User: The target is a DUF4286 family protein from Alphaproteobacteria: MKQLEHPWFLSVQMDVDPSHESLFHEVYETEHIPALLEVPGVRSVRRFRRNEELRIALGGEVQTLSFPAEPGFTALYELADPEIILGSQWAKAVEAGRWSSLVRPFTSNRRHTIHSTVSWKTKS

The starting nanobody, numbered sequentially along its chain, is: EVQLVESGGGLVQAGESLRLSCAASGSISSDASVGWYRQPPGKQREGVAAINGGGYIYYAESVKGRFAISKANAKNTVYLQMNSLRPEDTAVYYCKVFQGRDQYWGQGTQVTVSS

Backbone model:
Amino acid sequence: MKQLEHPWFLSVQMDVDPSHESLFHEVYETEHIPALLEVPGVRSVRRFRRNEELRIALGGEVQTLSFPAEPGFTALYELADPEIILGSQWAKAVEAGRWSSLVRPFTSNRRHTIHSTVSWKTKS
Amino acid sequence: EVQLVESGGGLVQAGESLRLSCAASGSISSDASVGWYRQPPGKQREGVAAINGGGYIYYAESVKGRFAISKANAKNTVYLQMNSLRPEDTAVYYCKVFQGRDQYWGQGTQVTVSS
């Protein structure tokens, strides 16, 4: 039985001005992520849009939850080592292309968190 | 709710300077993206400059090196320093604040640059 990998995850969250949302997605997908995936130890990236409302069974009933202060977009980077994001290759890649000049100034509510894996369970 | 009021516009000669201010009546998040837009006569509104909570700045190519955006968080105020003004800078200038998912616009201030 193969041992599961225990990666680190960097979560980068933000809101983007709607006037630049199309450019945000274009630059993220065609320039920013490709540059970051070239950095050794960056294994994968997934991007998510947060739904406005969540309906969930909680406390014995279906509740509707909304957290409007939370960022609308998340990029989740799988990393071999948390030191990667301190390195010169990461620093160069994150500034490459049009991201820093045309996209980043139109973002708000930015949050960065780093996570180590505590456990990894999957349905067999 | 945030209300924005621009000031500092006026009539100037080419080559002169103006400083626009945008005062907010409500709280502006330190993480907000704030910016200046302009609408020249007979044209669509266009982006001029923007700055976000991390201090990352955008300038339109036509204003690079001449305009400077800044903000004073303690005063809930955004500034646009406009140097070496040209007749083509003539427009109504609007302040915009984007925070969370909300957009707020000012009423605009007229800048007219005569040759």

Expert: All structures and outcomes discussed here are computed predictions, plausible but unverified by measurement.

User: Would you expect K96N, in the binder's CDR3, to loosen its hold on the target?

Expert: Yes, it is predicted to loosen it greatly. K96 forms a salt bridge with target D17, and with asparagine there the model finds no reliable way to dock the binder. A shorter, neutral side chain probably cannot replace that charge pairing. The starting design remains the baseline.

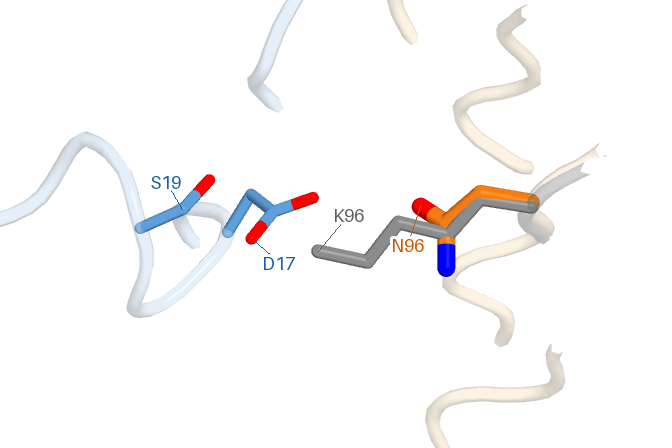
K96N is overlaid on the baseline pose near target D17 and S19, with the old side chain gray, the new one orange and target residues blue. Each close-up shows one of several predicted models, with close polar atoms joined by dashes; a bond that most other predictions lack is treated as absent in the text.

User: Is the A32G candidate, mutated in CDR1, predicted to bind more weakly than the baseline, or more strongly?

Expert: More weakly, the predictions suggest. Alanine and glycine both only graze target S108, so the contacts do not explain the loss. Glycine may make the loop more flexible and harder to hold in shape.

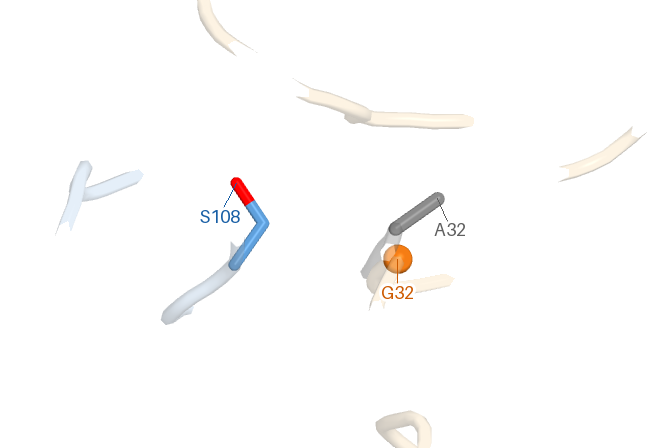
A32G is shown beside target S108.

User: Should Y56D, in CDR2, be considered a downgrade?

Expert: Yes, a large predicted downgrade. Binder Y56 rests against target R104, while the aspartate candidate has no dependable placement. Aspartate could in principle pair with arginine, but this spot seems to benefit more from the reach and broad face of a ring.

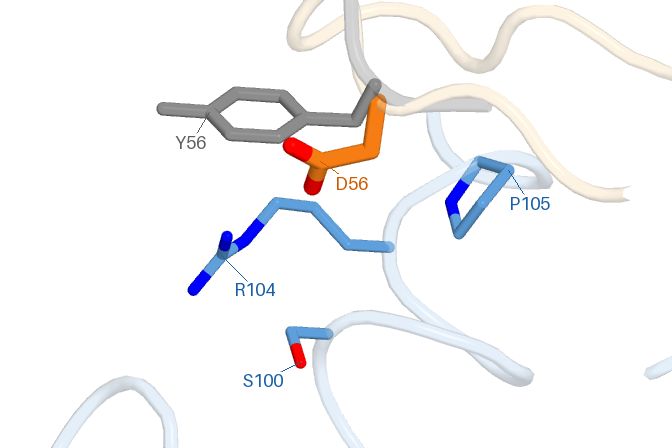
Y56D is overlaid on the baseline pose near target S100, R104 and P105.

User: Would Y58M, also in CDR2, make a stronger or a weaker candidate?

Expert: Weaker, according to the model. The tyrosine lies against a hydrophobic patch formed by target L102, P105 and F106. Methionine keeps P105 and F106 but loses L102, so a flexible nonpolar chain appears to be only a partial substitute for the ring.

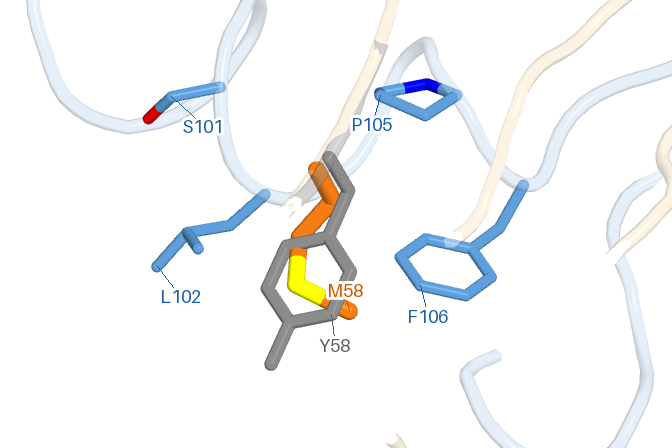
Y58M is shown with target S101, L102, P105 and F106.

User: Would the CDR2 candidate N52V outcompete the baseline for the target?

Expert: No, it is predicted to lose by a wide margin. Binder N52 hydrogen-bonds to target T107 and the backbone of R104, and sits against P105. Valine's side chain cannot form hydrogen bonds, which may be why its binding position becomes uncertain.

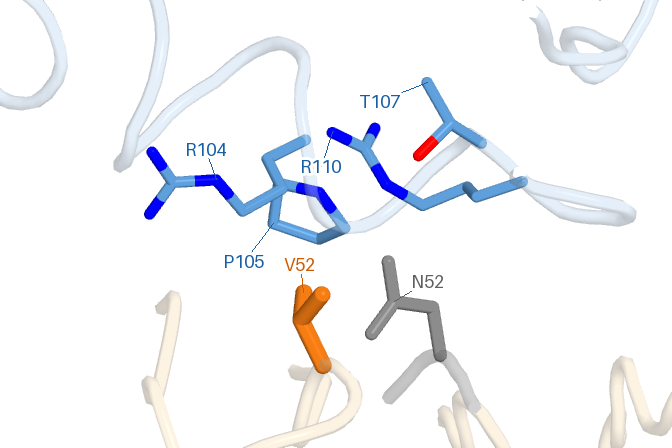
N52V is shown with target R104, P105, T107 and R110.

User: Does Y58E bring about stronger predicted binding than the baseline's?

Expert: No, predicted binding weakens sharply, and no convincing complex emerges. Glutamate would bring a charge to the oily surface of target L102, P105 and F106 that tyrosine covers. Burying a charge is costly, which could explain why it fares worse than methionine.

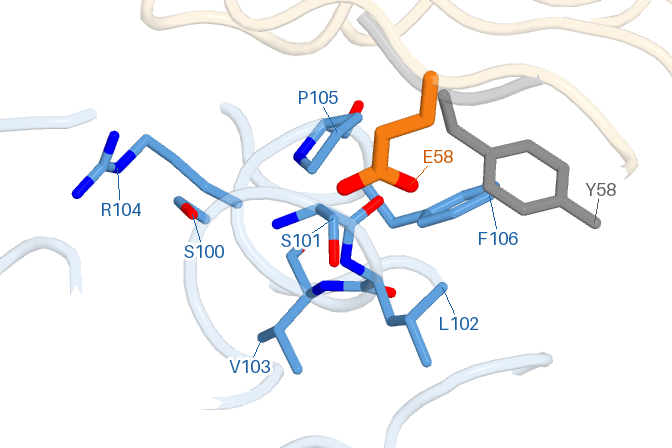
Y58E is overlaid on the baseline pose near target residues S100 through F106.

User: Would you expect S33W, in CDR1, to loosen the binder's hold?

Expert: Yes, the modelled hold is far looser. The small serine hydrogen-bonds to the backbone of target P105 and tucks against F106. The tryptophan candidate cannot be placed with confidence, probably because the bulky ring lacks room and gives up the serine's hydroxyl.

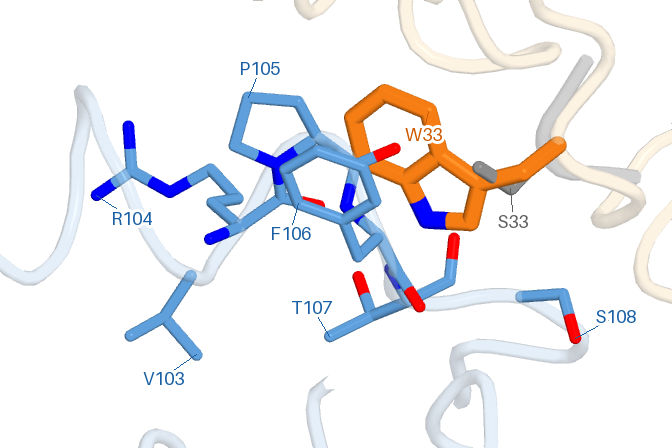
S33W is overlaid on the baseline pose near target residues V103 through S108.

User: Is R101N, in CDR3, expected to bind more weakly than the baseline, or more strongly?

Expert: Much more weakly, by the model's prediction. Binder R101 forms a salt bridge with target E52, although it also lies near the positive target R50. Asparagine removes both charge interactions and leaves the docking unresolved, suggesting that the attraction is worth more than the repulsion costs.

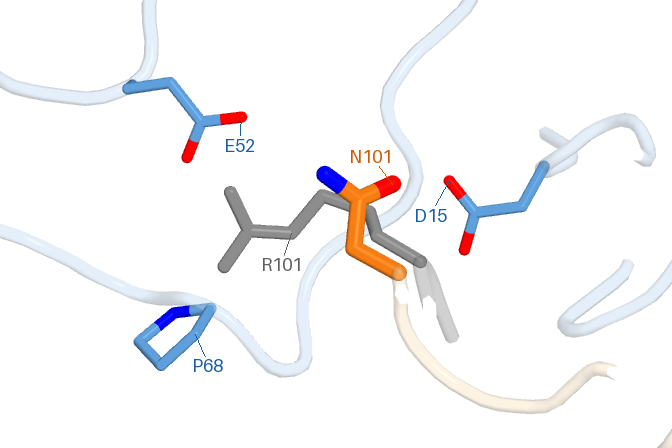
R101N is overlaid on the baseline pose near target D15, E52 and P68.

User: Does F98W, in CDR3, count as a downgrade?

Expert: Yes, a severe one in the predictions. Binder F98 nestles between two target loops, touching D15, V16, D17 and P18 on one and S108 on the other. Tryptophan is also aromatic, yet it yields no trustworthy arrangement. The space may be too snug for its larger ring system.

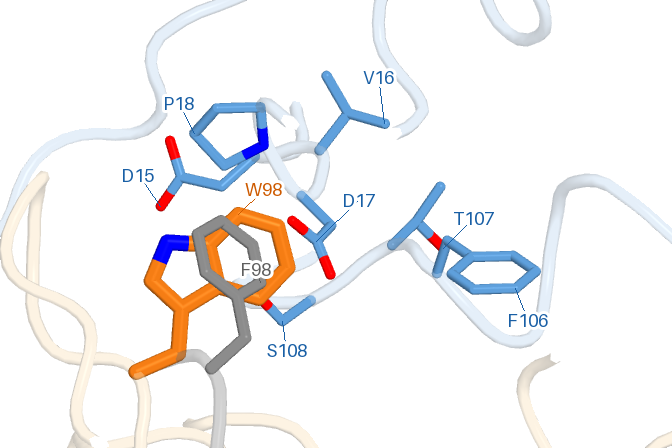
F98W is shown with target D15 through P18 and F106 through S108.

User: Would N52I be a stronger or a weaker candidate?

Expert: Far weaker, it seems, with no settled fit in the model. Like valine, isoleucine is branched and nonpolar. Any extra packing it might offer target P105 apparently cannot make up for asparagine's hydrogen bonds to R104 and T107.

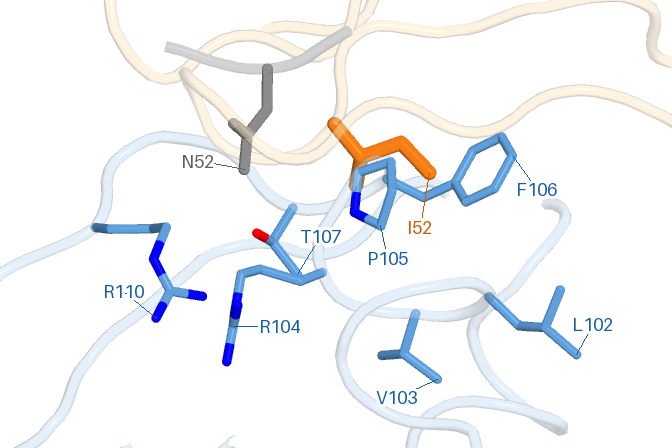
N52I is overlaid on the baseline pose near target L102 through T107 and R110.

User: Would G55E, in CDR2, outcompete the baseline?

Expert: Yes, the predictions suggest it would. Neither glycine nor glutamate makes lasting contact with the target, but their neighbors in the binder gain: N52 now hydrogen-bonds to the backbone of target T107, and Y56 leans on target P105. The benefit may therefore be indirect, through how the loop sits. G55E joins the baseline.

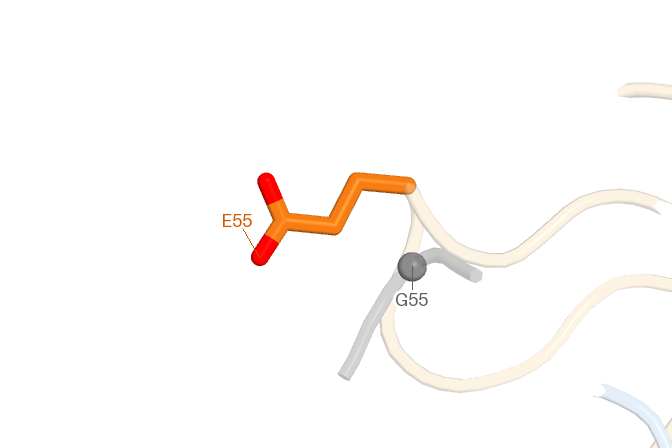
G55E is shown with no target residue close enough to draw.

User: Does N52Y bring about stronger predicted binding than this new baseline's?

Expert: No, computed binding falls steeply, and the binder's position becomes doubtful. In this baseline, N52 touches target P105 and hydrogen-bonds to the T107 backbone. Tyrosine can hydrogen-bond too, but its hydroxyl sits much farther out. Together with valine and isoleucine, it suggests a site that needs a compact polar group.

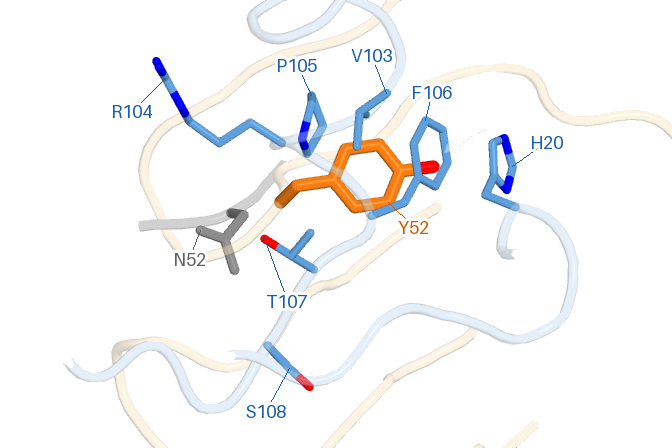
N52Y is overlaid on the baseline pose near target H20 and V103 through S108.

User: Would you expect Y58N to loosen the hold?

Expert: Yes, it is expected to loosen it drastically, with no credible docking left. Asparagine offers little nonpolar surface to replace tyrosine's contact with target L102, P105 and F106. Since it is neutral, glutamate's charge was probably not the whole problem: this patch seems to need hydrophobic cover.

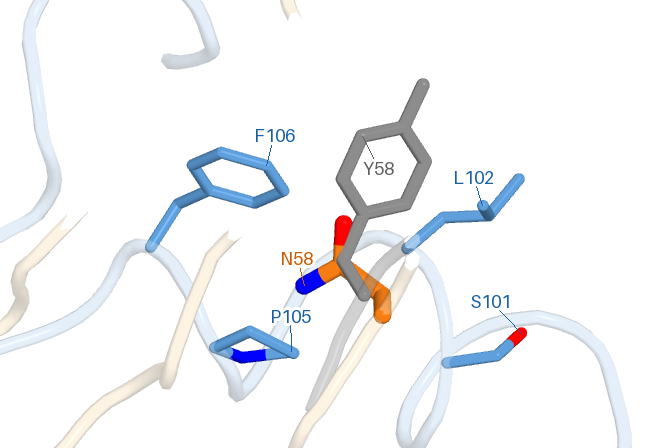
Y58N is overlaid on the baseline pose near target S101, L102, P105 and F106.

User: Is D31S, in CDR1, predicted to bind more weakly than the baseline, or more strongly?

Expert: More weakly, as modelled. Binder D31 hydrogen-bonds to the backbones of target N109 and R110 and also presses against N109. Serine keeps the bond to N109 but loses the rest. Aspartate's branched carboxylate can probably span this stretch of backbone better than a lone hydroxyl.

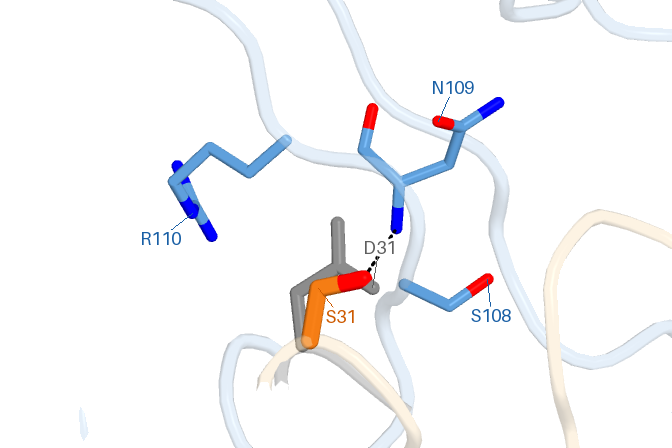
D31S is shown with target S108, N109 and R110.

User: Should Q103I, in CDR3, be considered a downgrade?

Expert: No, it is a predicted upgrade. Glutamine and isoleucine both lie against target P18, so the partner is unchanged. Proline's ring is nonpolar, and isoleucine plausibly complements it better than a polar amide does. Q103I is carried forward alongside G55E.

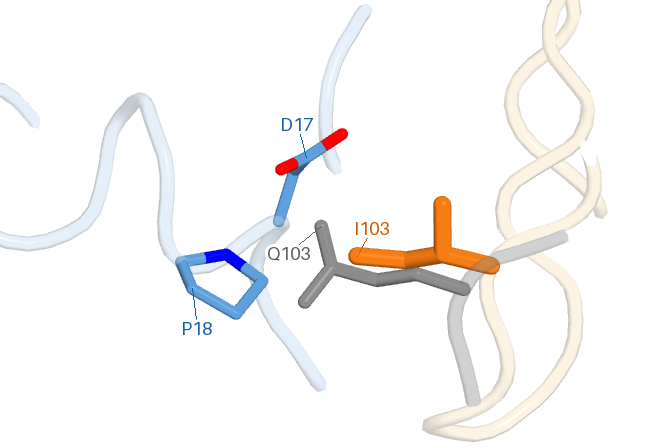
Q103I is shown with target D17 and P18.

User: Would A32K be a stronger or a weaker candidate?

Expert: Much weaker, the model suggests. Lysine, like alanine, only brushes target T107 and S108, and the contact changes come elsewhere. Binder D31 gains a backbone-to-backbone hydrogen bond with target N109, but binder Y56 loses the hydrogen bond to target E95 and the packing against E95 and S100 that it has in this baseline. Given the glycine result, alanine may help seat the binder, though the cause is unclear.

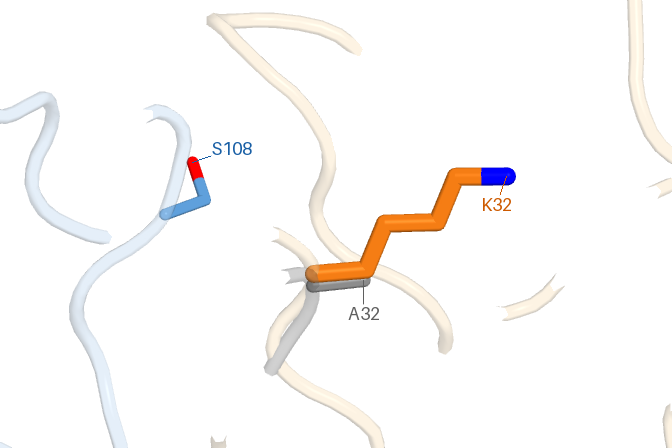
A32K is shown beside target S108.

User: Would K96D outcompete the baseline?

Expert: No, it is expected to lose heavily, and it finds no reliable place on the target. Lysine's salt bridge to target D17 is exchanged for an acid that would likely repel it. With asparagine also faring badly, the positive charge looks like the feature that matters.

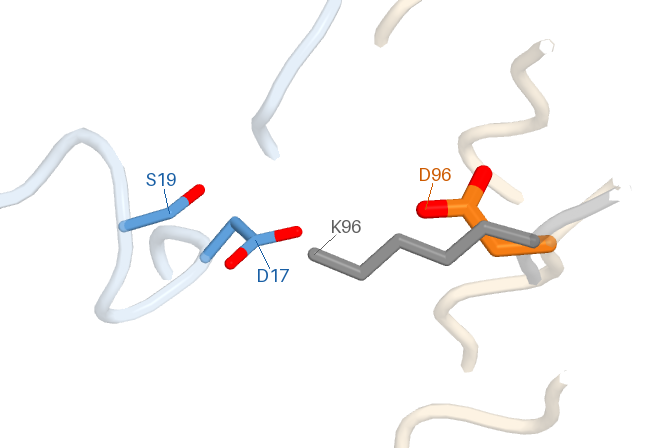
K96D is overlaid on the baseline pose near target D17 and S19.

User: Does F98G bring about stronger predicted binding?

Expert: No, predicted binding weakens greatly, and the complex is no longer well defined. In this baseline, F98 fits against target D15, V16, D17, T107 and S108. Glycine presumably leaves that space empty. As the larger tryptophan also does poorly, phenylalanine seems close to the size the site accepts.

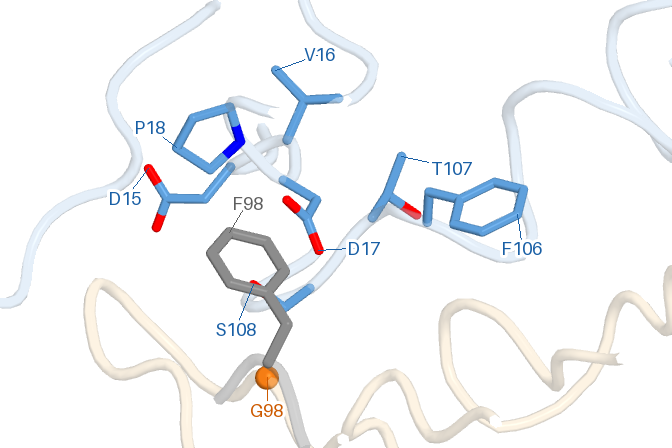
F98G is overlaid on the baseline pose near target D15 through P18 and F106 through S108.

User: Which design comes out best overall?

Expert: The one carrying G55E and Q103I, which is predicted to bind far better than the starting nanobody and has a confidently modelled interface: EVQLVESGGGLVQAGESLRLSCAASGSISSDASVGWYRQPPGKQREGVAAINGGEYIYYAESVKGRFAISKANAKNTVYLQMNSLRPEDTAVYYCKVFQGRDIYWGQGTQVTVSS

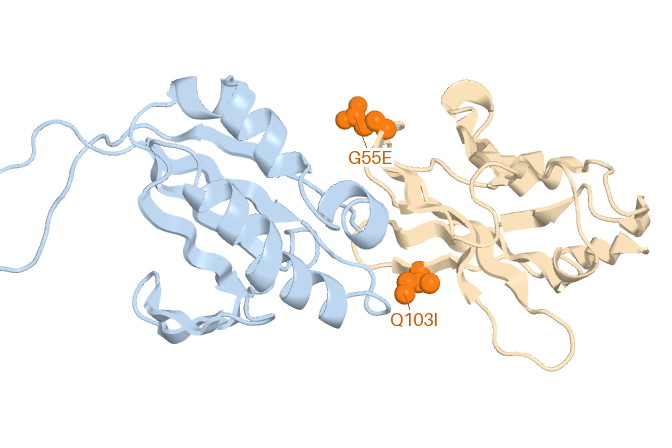
The final complex shows the target in pale blue, the binder in pale orange and the side chains mutated from the start as orange spheres.

User: What does this target want from a binder?

Expert: The predictions favor a close fit along the target loop from R104 to R110. Its backbone is met by short polar side chains at binder D31, S33 and N52. Aromatic rings supply the packing: binder Y58 covers target L102, P105 and F106, while binder Y56 lies against R104, P105 and S100 and hydrogen-bonds to E95.

On the CDR3 side, they favor phenylalanine at binder 98, between the target's D15 and S108 loops, and positive charges at binder K96 and R101 to pair with target D17 and E52. The predicted gains come from outside these anchors: a nonpolar isoleucine at binder 103 against target P18, and glutamate at binder 55, which seems to help its neighbors.

They disfavor removing or reversing the positive charges, replacing either tyrosine with a smaller polar or acidic residue, and putting a bulky group at binder 33 or a bulky or nonpolar one at 52. They also argue against shortening binder D31, enlarging or removing the ring of F98, and exchanging A32 for glycine or lysine, even though it makes so little contact.